# Side-chain changes in a nanobody designed against a plasmid stabilization protein

Target, plasmid stabilization protein: MLKYFLHPAAEKELSRIPLKEQGRIIEKLQELCRFSHPLQHQKVIKLGGKEYEEFRLRVGDYRIKFIFRKPSFIFITHVQHRQVGY

Starting nanobody, numbered sequentially rather than by an antibody scheme: QVQLQESGGGLVQAGGSLTLSCAVSGLTSSVDALGWFRQAPGKEREFVAAIIKIIDFTYYTDSVKGRFTISRDNAKNTVFLQMNSLKPEDTAVYYCAAITNAKGAMLLSPGSYNYWGQGTQVTVSS

Co-folded model of the target and the binder:
Amino acid sequence: MLKYFLHPAAEKELSRIPLKEQGRIIEKLQELCRFSHPLQHQKVIKLGGKEYEEFRLRVGDYRIKFIFRKPSFIFITHVQHRQVGY
Amino acid sequence: QVQLQESGGGLVQAGGSLTLSCAVSGLTSSVDALGWFRQAPGKEREFVAAIIKIIDFTYYTDSVKGRFTISRDNAKNTVFLQMNSLKPEDTAVYYCAAITNAKGAMLLSPGSYNYWGQGTQVTVSS
């Protein structure tokens, strides 16, 4: 079972999202936490970079970025709406 | 079960310093994060500072950044709040709180904290 905290910045980002979408995001985070590793969830991908285990969970039009600390700790760093590329 | 006991409150002049302590007992290995909140008369309880143990992450409300420092002593199961450059606006009852079930924990939200101390009064006179 995974544990998760929201960084205060991610907490603020979530609070600005419509309540229905907040509920969907929370449900998907709870679903993610039923696994033992983030990559067991179909909507999770590992992000690039060599030094850090960063991941992204997709929930509809939203992207939830997080870091993983073994064996079971997730720290949510961003909750962001999908954006046209950069 | 986790028990929290604050100490170190008192009366201090503006510009002074004070160190609050919170002794943590019981099932201390279950504690994921520790925080300080404060409540002035007629106001809601507000977040002051917190520390997440496993990643050693600290966070402070804007009004105390640079003046307050949260820290902990693992050997003594104690968390501290060092308060420097105190202002009359810092006058409040200060509470220590703990999170023991981090399934969606929000550091700024009192609702994420499962256990609370009884509080210690800090009074800053001008």
């Amino acid at each position: 079972m995974l544990k998760y905290f929201l960084h205060p910045a991610a907490e603020k980002e979530l609070s600005r999202i419509p309540l229905k979408e907040q509920g969907r995001i929370i449900e998907k985070l709870q679903e993610l936490c039923r696994f033992s590793h983030p990559l067991q969830h179909q909507k999770v991908i590992k992000l690039g970079g060599k030094e850090y285990e960063e991941f992204r969970l997709r929930v509809g039009d939203y992207r939830i970025k997080f870091i993983f600390r073994k064996p079971s700790f997730i720290f949510i760093t961003h909750v962001q709406h999908r954006q046209v590329g950069y | 079960q986790v028990q929290l006991q604050e100490s170190g409150g008192g009366l201090v002049q503006a510009g002074g310093s004070l160190t609050l302590s919170c002794a943590v007992s019981g099932l201390t290995s279950s504690v994921d994060a520790l925080g300080w909140f404060r409540q002035a008369p007629g106001k809601e309880r507000e977040f002051v500072a917190a520390i997440i143990k496993i990643i050693d992450f600290t966070y402070y409300t804007d009004s105390v950044k640079g003046r307050f420092t949260i820290s902990r002593d693992n050997a003594k199961n104690t968390v501290f709040l060092q308060m420097n450059s105190l202002k009359p606006e810092d006058t409040a009852v200060y509470y220590c709180a703990a999170i023991t079930n981090a399934k969606g924990a929000m550091l700024l939200s009192p609702g994420s904290y499962n256990y609370w101390g009884q509080g210690t009064q800090v009074t800053v006179s001008s």

All structures and effects on binding described here came from computation, not experiment.

Step 1. In the binder's CDR2, Phe57 was changed to Ala and Tyr59 to Val. Both had touched target Pro8, and Phe57 also His7 and Phe75. According to the prediction, the variant bound about as well as its parent, which was retained. Ala57 made no lasting contact, but Val59 met His7 and Pro8, and binder Phe47 reached Pro8, perhaps compensating.

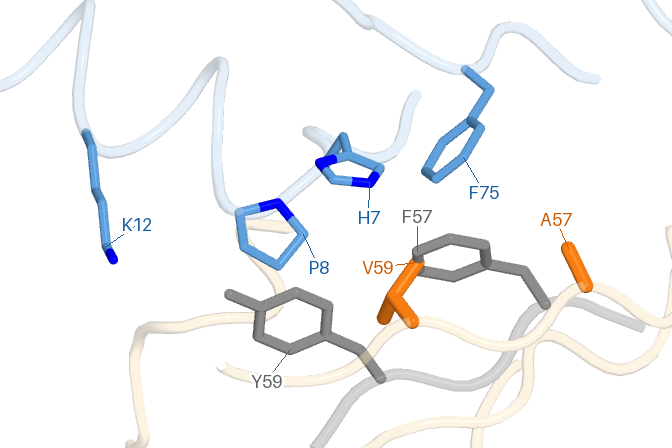
Phe57 to Ala and Tyr59 to Val near target His7, Pro8 and Phe75, with old side chains gray, new ones orange and target residues blue. Each close-up shows one of several predicted models, with close polar atoms joined by dashes; a bond that most other predictions lack is treated as absent in the text.

Step 2. Ile55, which lay against target Arg69, Phe73 and Phe75, became Asp, and Ser109 in CDR3, which grazed target Glu11, became Arg. The modelled complex was weaker, and the parent stayed. Asp55 formed a salt bridge with Arg69, and Arg109 with Glu11, but these probably could not repay the lost hydrophobic contact with the phenylalanines.

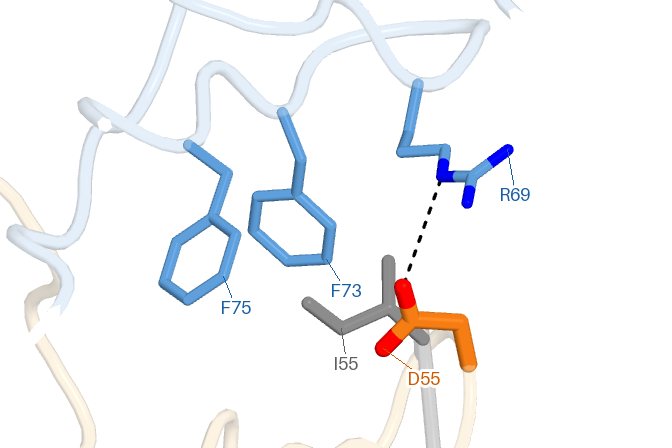
Ile55 to Asp beside target Arg69, Phe73 and Phe75.

Step 3. Asp32 in CDR1, which touched target Phe5 and formed a salt bridge with Lys3, became Tyr, while Ile55 became Thr. Predicted engagement was impaired, and the pair was dropped. Tyr32 touched both residues without the charge pairing, and Thr55 only brushed Arg69 and Phe73. Thinner cover of the aromatic patch was again a plausible cause.

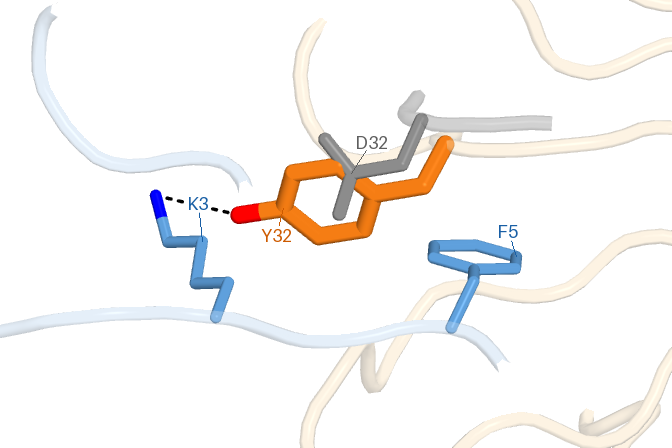
Asp32 to Tyr beside target Lys3 and Phe5.

Step 4. Asp32 was changed to Gly and Ile99 in CDR3 to Thr; both had contacted target Phe5. The changes favored predicted binding, and this variant became the parent. Thr99 stayed against Phe5, while Gly32 gave up the salt bridge. Elsewhere, binder Tyr59 and Leu108 reached target Lys12, and Ser109 gained a backbone hydrogen bond to Glu11. This resettling may have outweighed the losses, which included the bond from binder Gly104 to target Tyr4.

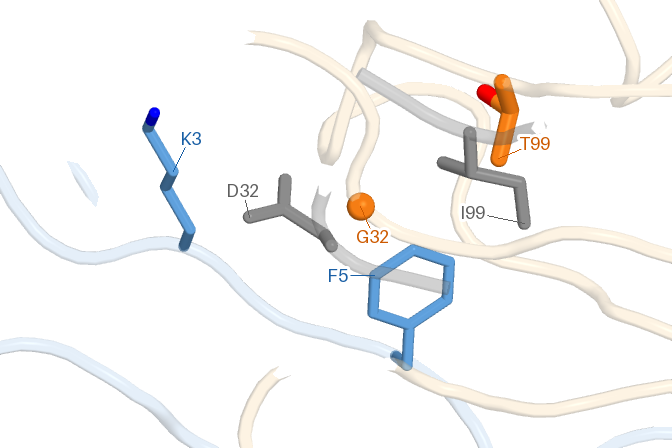
Asp32 to Gly and Ile99 to Thr near target Lys3 and Phe5.

Step 5. Gly32, which skimmed target Phe5, became Val, and Phe57, resting on His7, Pro8 and Phe75, became Ile. The computed interaction weakened greatly, so the parent was kept. No reliable binding arrangement emerged, leaving no contacts to explain the loss.

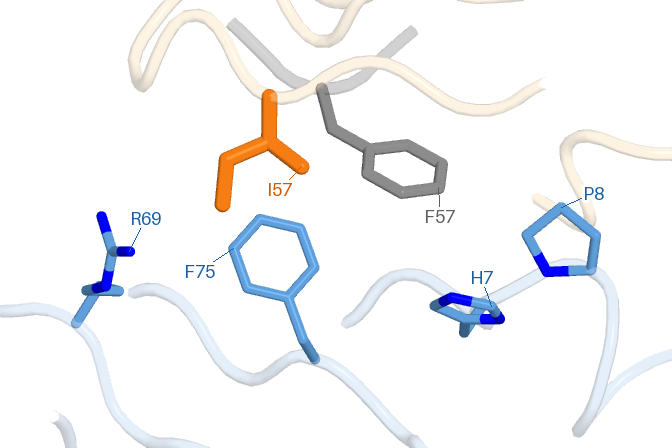
Phe57 to Ile near target His7, Pro8 and Phe75.

Step 6. Gly32 was returned to Asp, and Ala105 in CDR3 became Gly. Ala105 had touched target Tyr4 and Phe5 and hydrogen-bonded to Leu6, backbone to backbone. The variant was predicted to bind better and became the parent. Asp32 recovered the Lys3 salt bridge, Gly105 kept the Leu6 bond, and binder Asn101 gained a hydrogen bond to the Tyr4 backbone. The restored charge, a more pliable loop, or both may have helped.

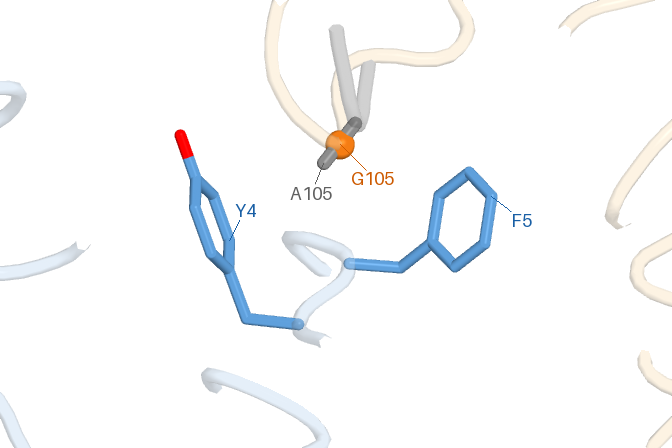
Ala105 to Gly beside target Tyr4 and Phe5.

Step 7. Ile52 in CDR2 became Val, and Gly105 and Leu108 both became Trp. Ile52 had touched target Phe5, Gly105 had bonded to Leu6, and Leu108 had lain across Pro8, Glu11 and Lys12. The predicted complex was much weaker, and the changes were discarded. It could not be modelled with confidence; the bulky indole rings may have crowded CDR3 away from the target.

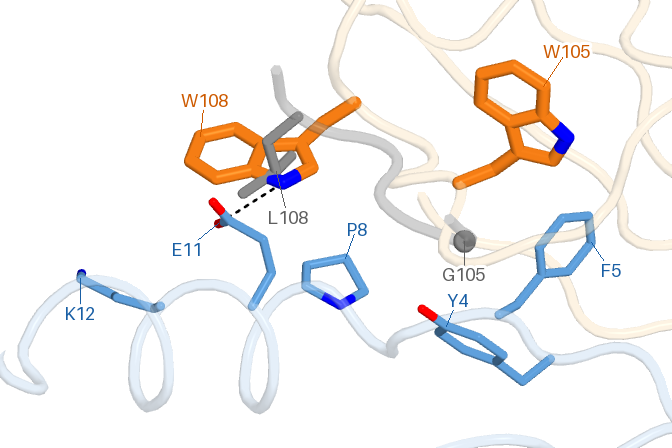
Gly105 to Trp and Leu108 to Trp near target Tyr4, Phe5, Pro8 and Glu11.

Step 8. Gly104, which grazed target Tyr4, became Tyr; Met106, against Glu11 and Ile26, became Phe; and Leu108 became Gln. Computed engagement was severely impaired, and the parent stood. Tyr104 reached target Gln30, and Phe106 added Leu6 and Leu14. Gln108 hydrogen-bonded to Glu11 but left Pro8 and Lys12, while binder Tyr59 and Asn101 lost their hydrogen bonds. Those losses probably outweighed the gains.

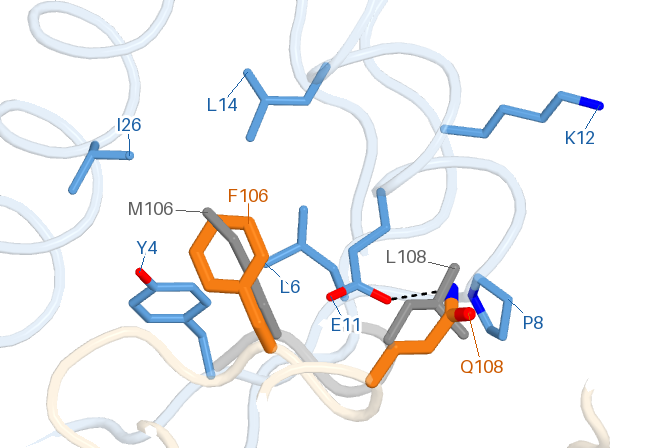
Met106 to Phe and Leu108 to Gln among target Leu6, Pro8, Glu11, Lys12, Leu14 and Ile26.

Step 9. Thr99, against target Phe5, was returned to Ile, and Ser109, with its backbone hydrogen bond to Glu11, became Arg. The pair had a roughly neutral influence on predicted binding and was not adopted. Both positions kept their contacts, and Arg109 formed no salt bridge. Binder Ala102 replaced Asn101 against Phe5 and Met106 reached Leu14, perhaps offsetting the lost Asn101 hydrogen bond.

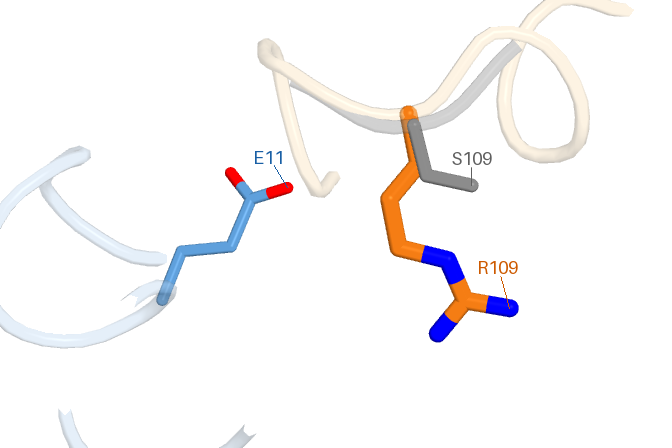
Ser109 to Arg beside target Glu11.

Step 10. Ala33 in CDR1, touching target Phe5, became Trp, and Met106, touching Glu11 and Ile26, became Asn. The modelled interaction weakened sharply, and the parent remained. No dependable structure was obtained. Trp may have been too large beside Phe5, or Asn too short and polar to reach and cover Ile26.

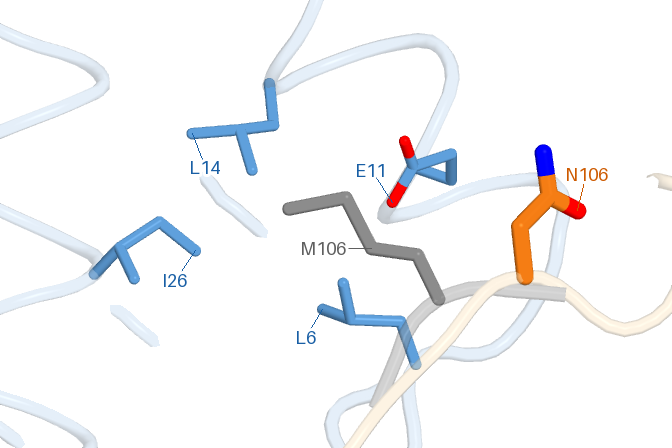
Met106 to Asn near target Leu6, Glu11, Leu14 and Ile26.

Step 11. Asp32 became Glu, Met106 became Phe and Ser109 became Arg. Asp32 had paired with target Lys3, while the other two had contacted Glu11, and Met106 also Ile26. According to the prediction, this variant bound better, and it became the parent. Glu32 kept its salt bridge, Arg109 formed one with Glu11, and Phe106 spread over Leu6, Glu11, Leu14 and Ile26. Wider hydrophobic contact and charge pairing could both have contributed. The same ring contacts had appeared in step 8, suggesting that the changes at 104 or 108 caused that loss.

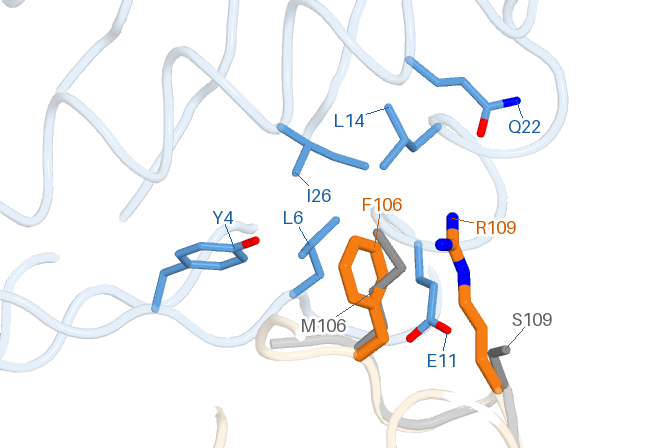
Met106 to Phe and Ser109 to Arg near target Leu6, Glu11, Leu14 and Ile26.

Step 12. Leu108, spanning target Pro8, Glu11 and Lys12, became Ser, and Arg109, paired with Glu11, became Ile. The computed complex was far weaker, and the parent was kept. Ser108 offered only a hydrogen bond to Glu11, Ile109 made no persistent contact, and binder Tyr59 and Leu107 let go of Lys12 and Pro8, respectively. The binder had apparently lost much of its hold on this target helix.

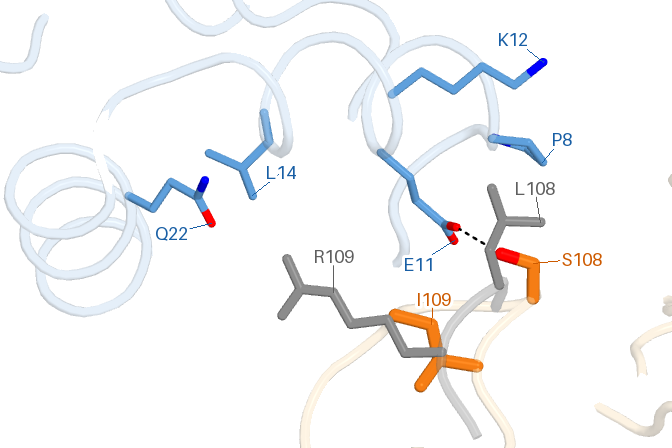
Leu108 to Ser and Arg109 to Ile near target Pro8, Glu11 and Lys12.

Step 13. Gly104, at the edge of target Tyr4, became Arg, and Leu108, on the helix, became Lys. Expected engagement was badly impaired, and neither change was kept. Arg104 still only skimmed Tyr4, and Lys108 retained just a backbone hydrogen bond to Glu11. Binder Tyr59 and Asn101 again lost their hydrogen bonds. Lys probably made a poor substitute for a hydrophobic side chain, especially beside the positive Lys12.

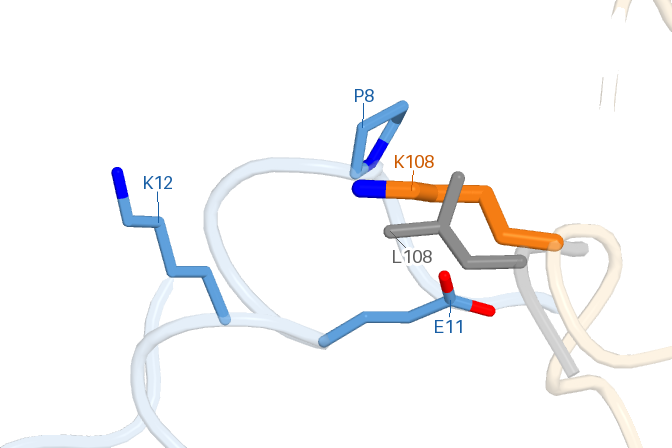
Leu108 to Lys beside target Pro8, Glu11 and Lys12.

Step 14. Gly105, bonded to the target Leu6 backbone, became Asn, and Leu107, against Phe5 and Pro8, became Val. These changes strongly disfavored predicted binding and were set aside. Asn105 hydrogen-bonded to the Tyr4 backbone, but binder Asn101 lost its own bond there, and the shorter Val107 no longer reached Pro8. Either change may have disturbed the loop's fit.

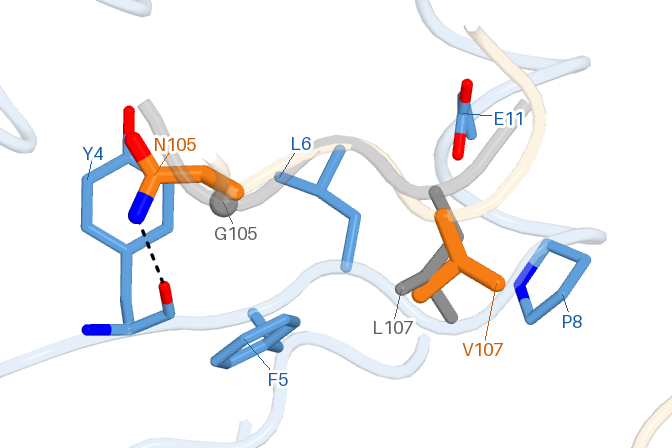
Gly105 to Asn and Leu107 to Val near target Tyr4, Phe5, Leu6 and Pro8.

Step 15. Ile52 became Phe, Phe57 became Trp and Phe106 became His. Ile52 had touched target Phe5 and Phe75, Phe57 had covered His7, Pro8 and Phe75, and Phe106 had reached Leu14 and Ile26. The predicted interaction weakened markedly, and the parent stayed. Trp57 left Pro8 for Ile67 and Thr77, and binder positions 33, 52 and 99 all lost Phe5. His106 hydrogen-bonded to Tyr4 but gave up Leu14 and Ile26. The larger CDR2 rings may have displaced the binder, while the more polar histidine shed hydrophobic contact.

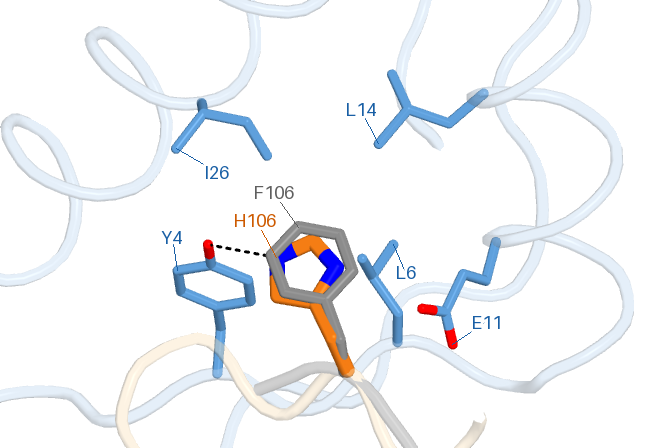
Phe106 to His near target Tyr4, Leu6, Leu14 and Ile26.

Step 16. Ala33, beside target Phe5, became Val, and Ile55, against Arg69, Phe73 and Phe75, became Trp. The variant was predicted to bind far worse than its parent and was discarded. Both positions kept their partners and Trp55 also reached Phe5, but binder Thr99 and Leu107 lost contact with that ring. The added bulk probably pushed CDR3 off it.

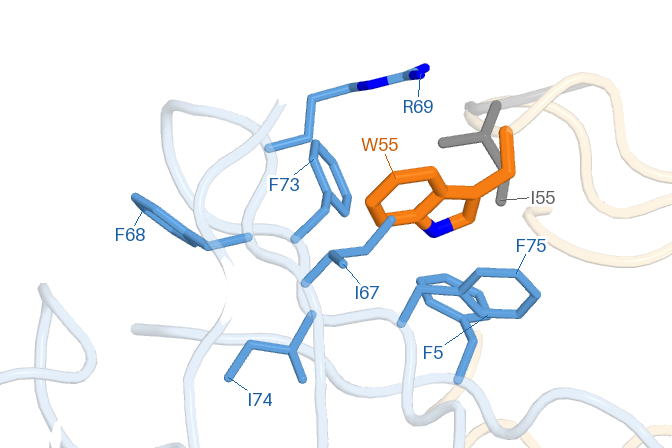
Ile55 to Trp among target Phe5, Arg69, Phe73 and Phe75.

The best design was that of step 11, carrying Asp32 to Glu, Ile99 to Thr, Ala105 to Gly, Met106 to Phe and Ser109 to Arg. Its interface was modelled with confidence, and it was predicted to bind far better than the starting nanobody.

Final sequence: QVQLQESGGGLVQAGGSLTLSCAVSGLTSSVEALGWFRQAPGKEREFVAAIIKIIDFTYYTDSVKGRFTISRDNAKNTVFLQMNSLKPEDTAVYYCAATTNAKGGFLLRPGSYNYWGQGTQVTVSS

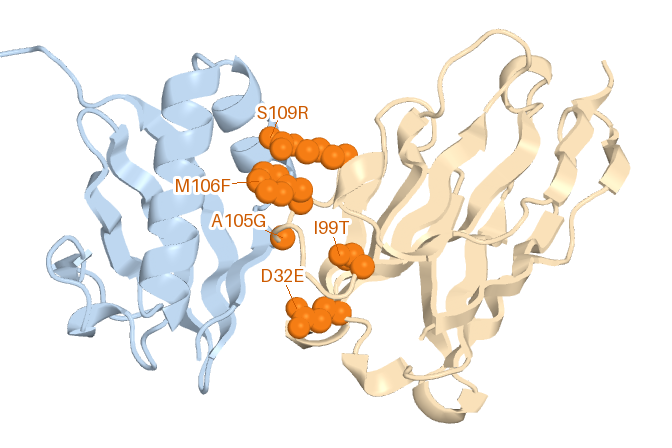
The final complex, with the target pale blue, the binder pale orange and side chains differing from the start as orange spheres.

Because changes came in groups, preferences at single positions remained inferences. The predictions favored a close fit around the target's strand residues Phe5, Phe73 and Phe75, using Ala at binder position 33, Ile at 52 and 55, and Thr or Ile at 99. Gly105 suited backbone pairing with target Leu6. Along the target's helices, they favored Phe106 against Leu14 and Ile26, Leu107 against Pro8, and Leu108 across Pro8, Glu11 and Lys12. An acid at 32 facing target Lys3 and Arg109 facing Glu11 supplied complementary charges, although neither was indispensable.

Variants with added bulk at 33, 52, 104 or 105, Trp at 55, or polar replacements at 55, 106 or 108 all had weaker predicted binding. Above all, the predictions disfavored trading hydrophobic contact for a new hydrogen bond or salt bridge.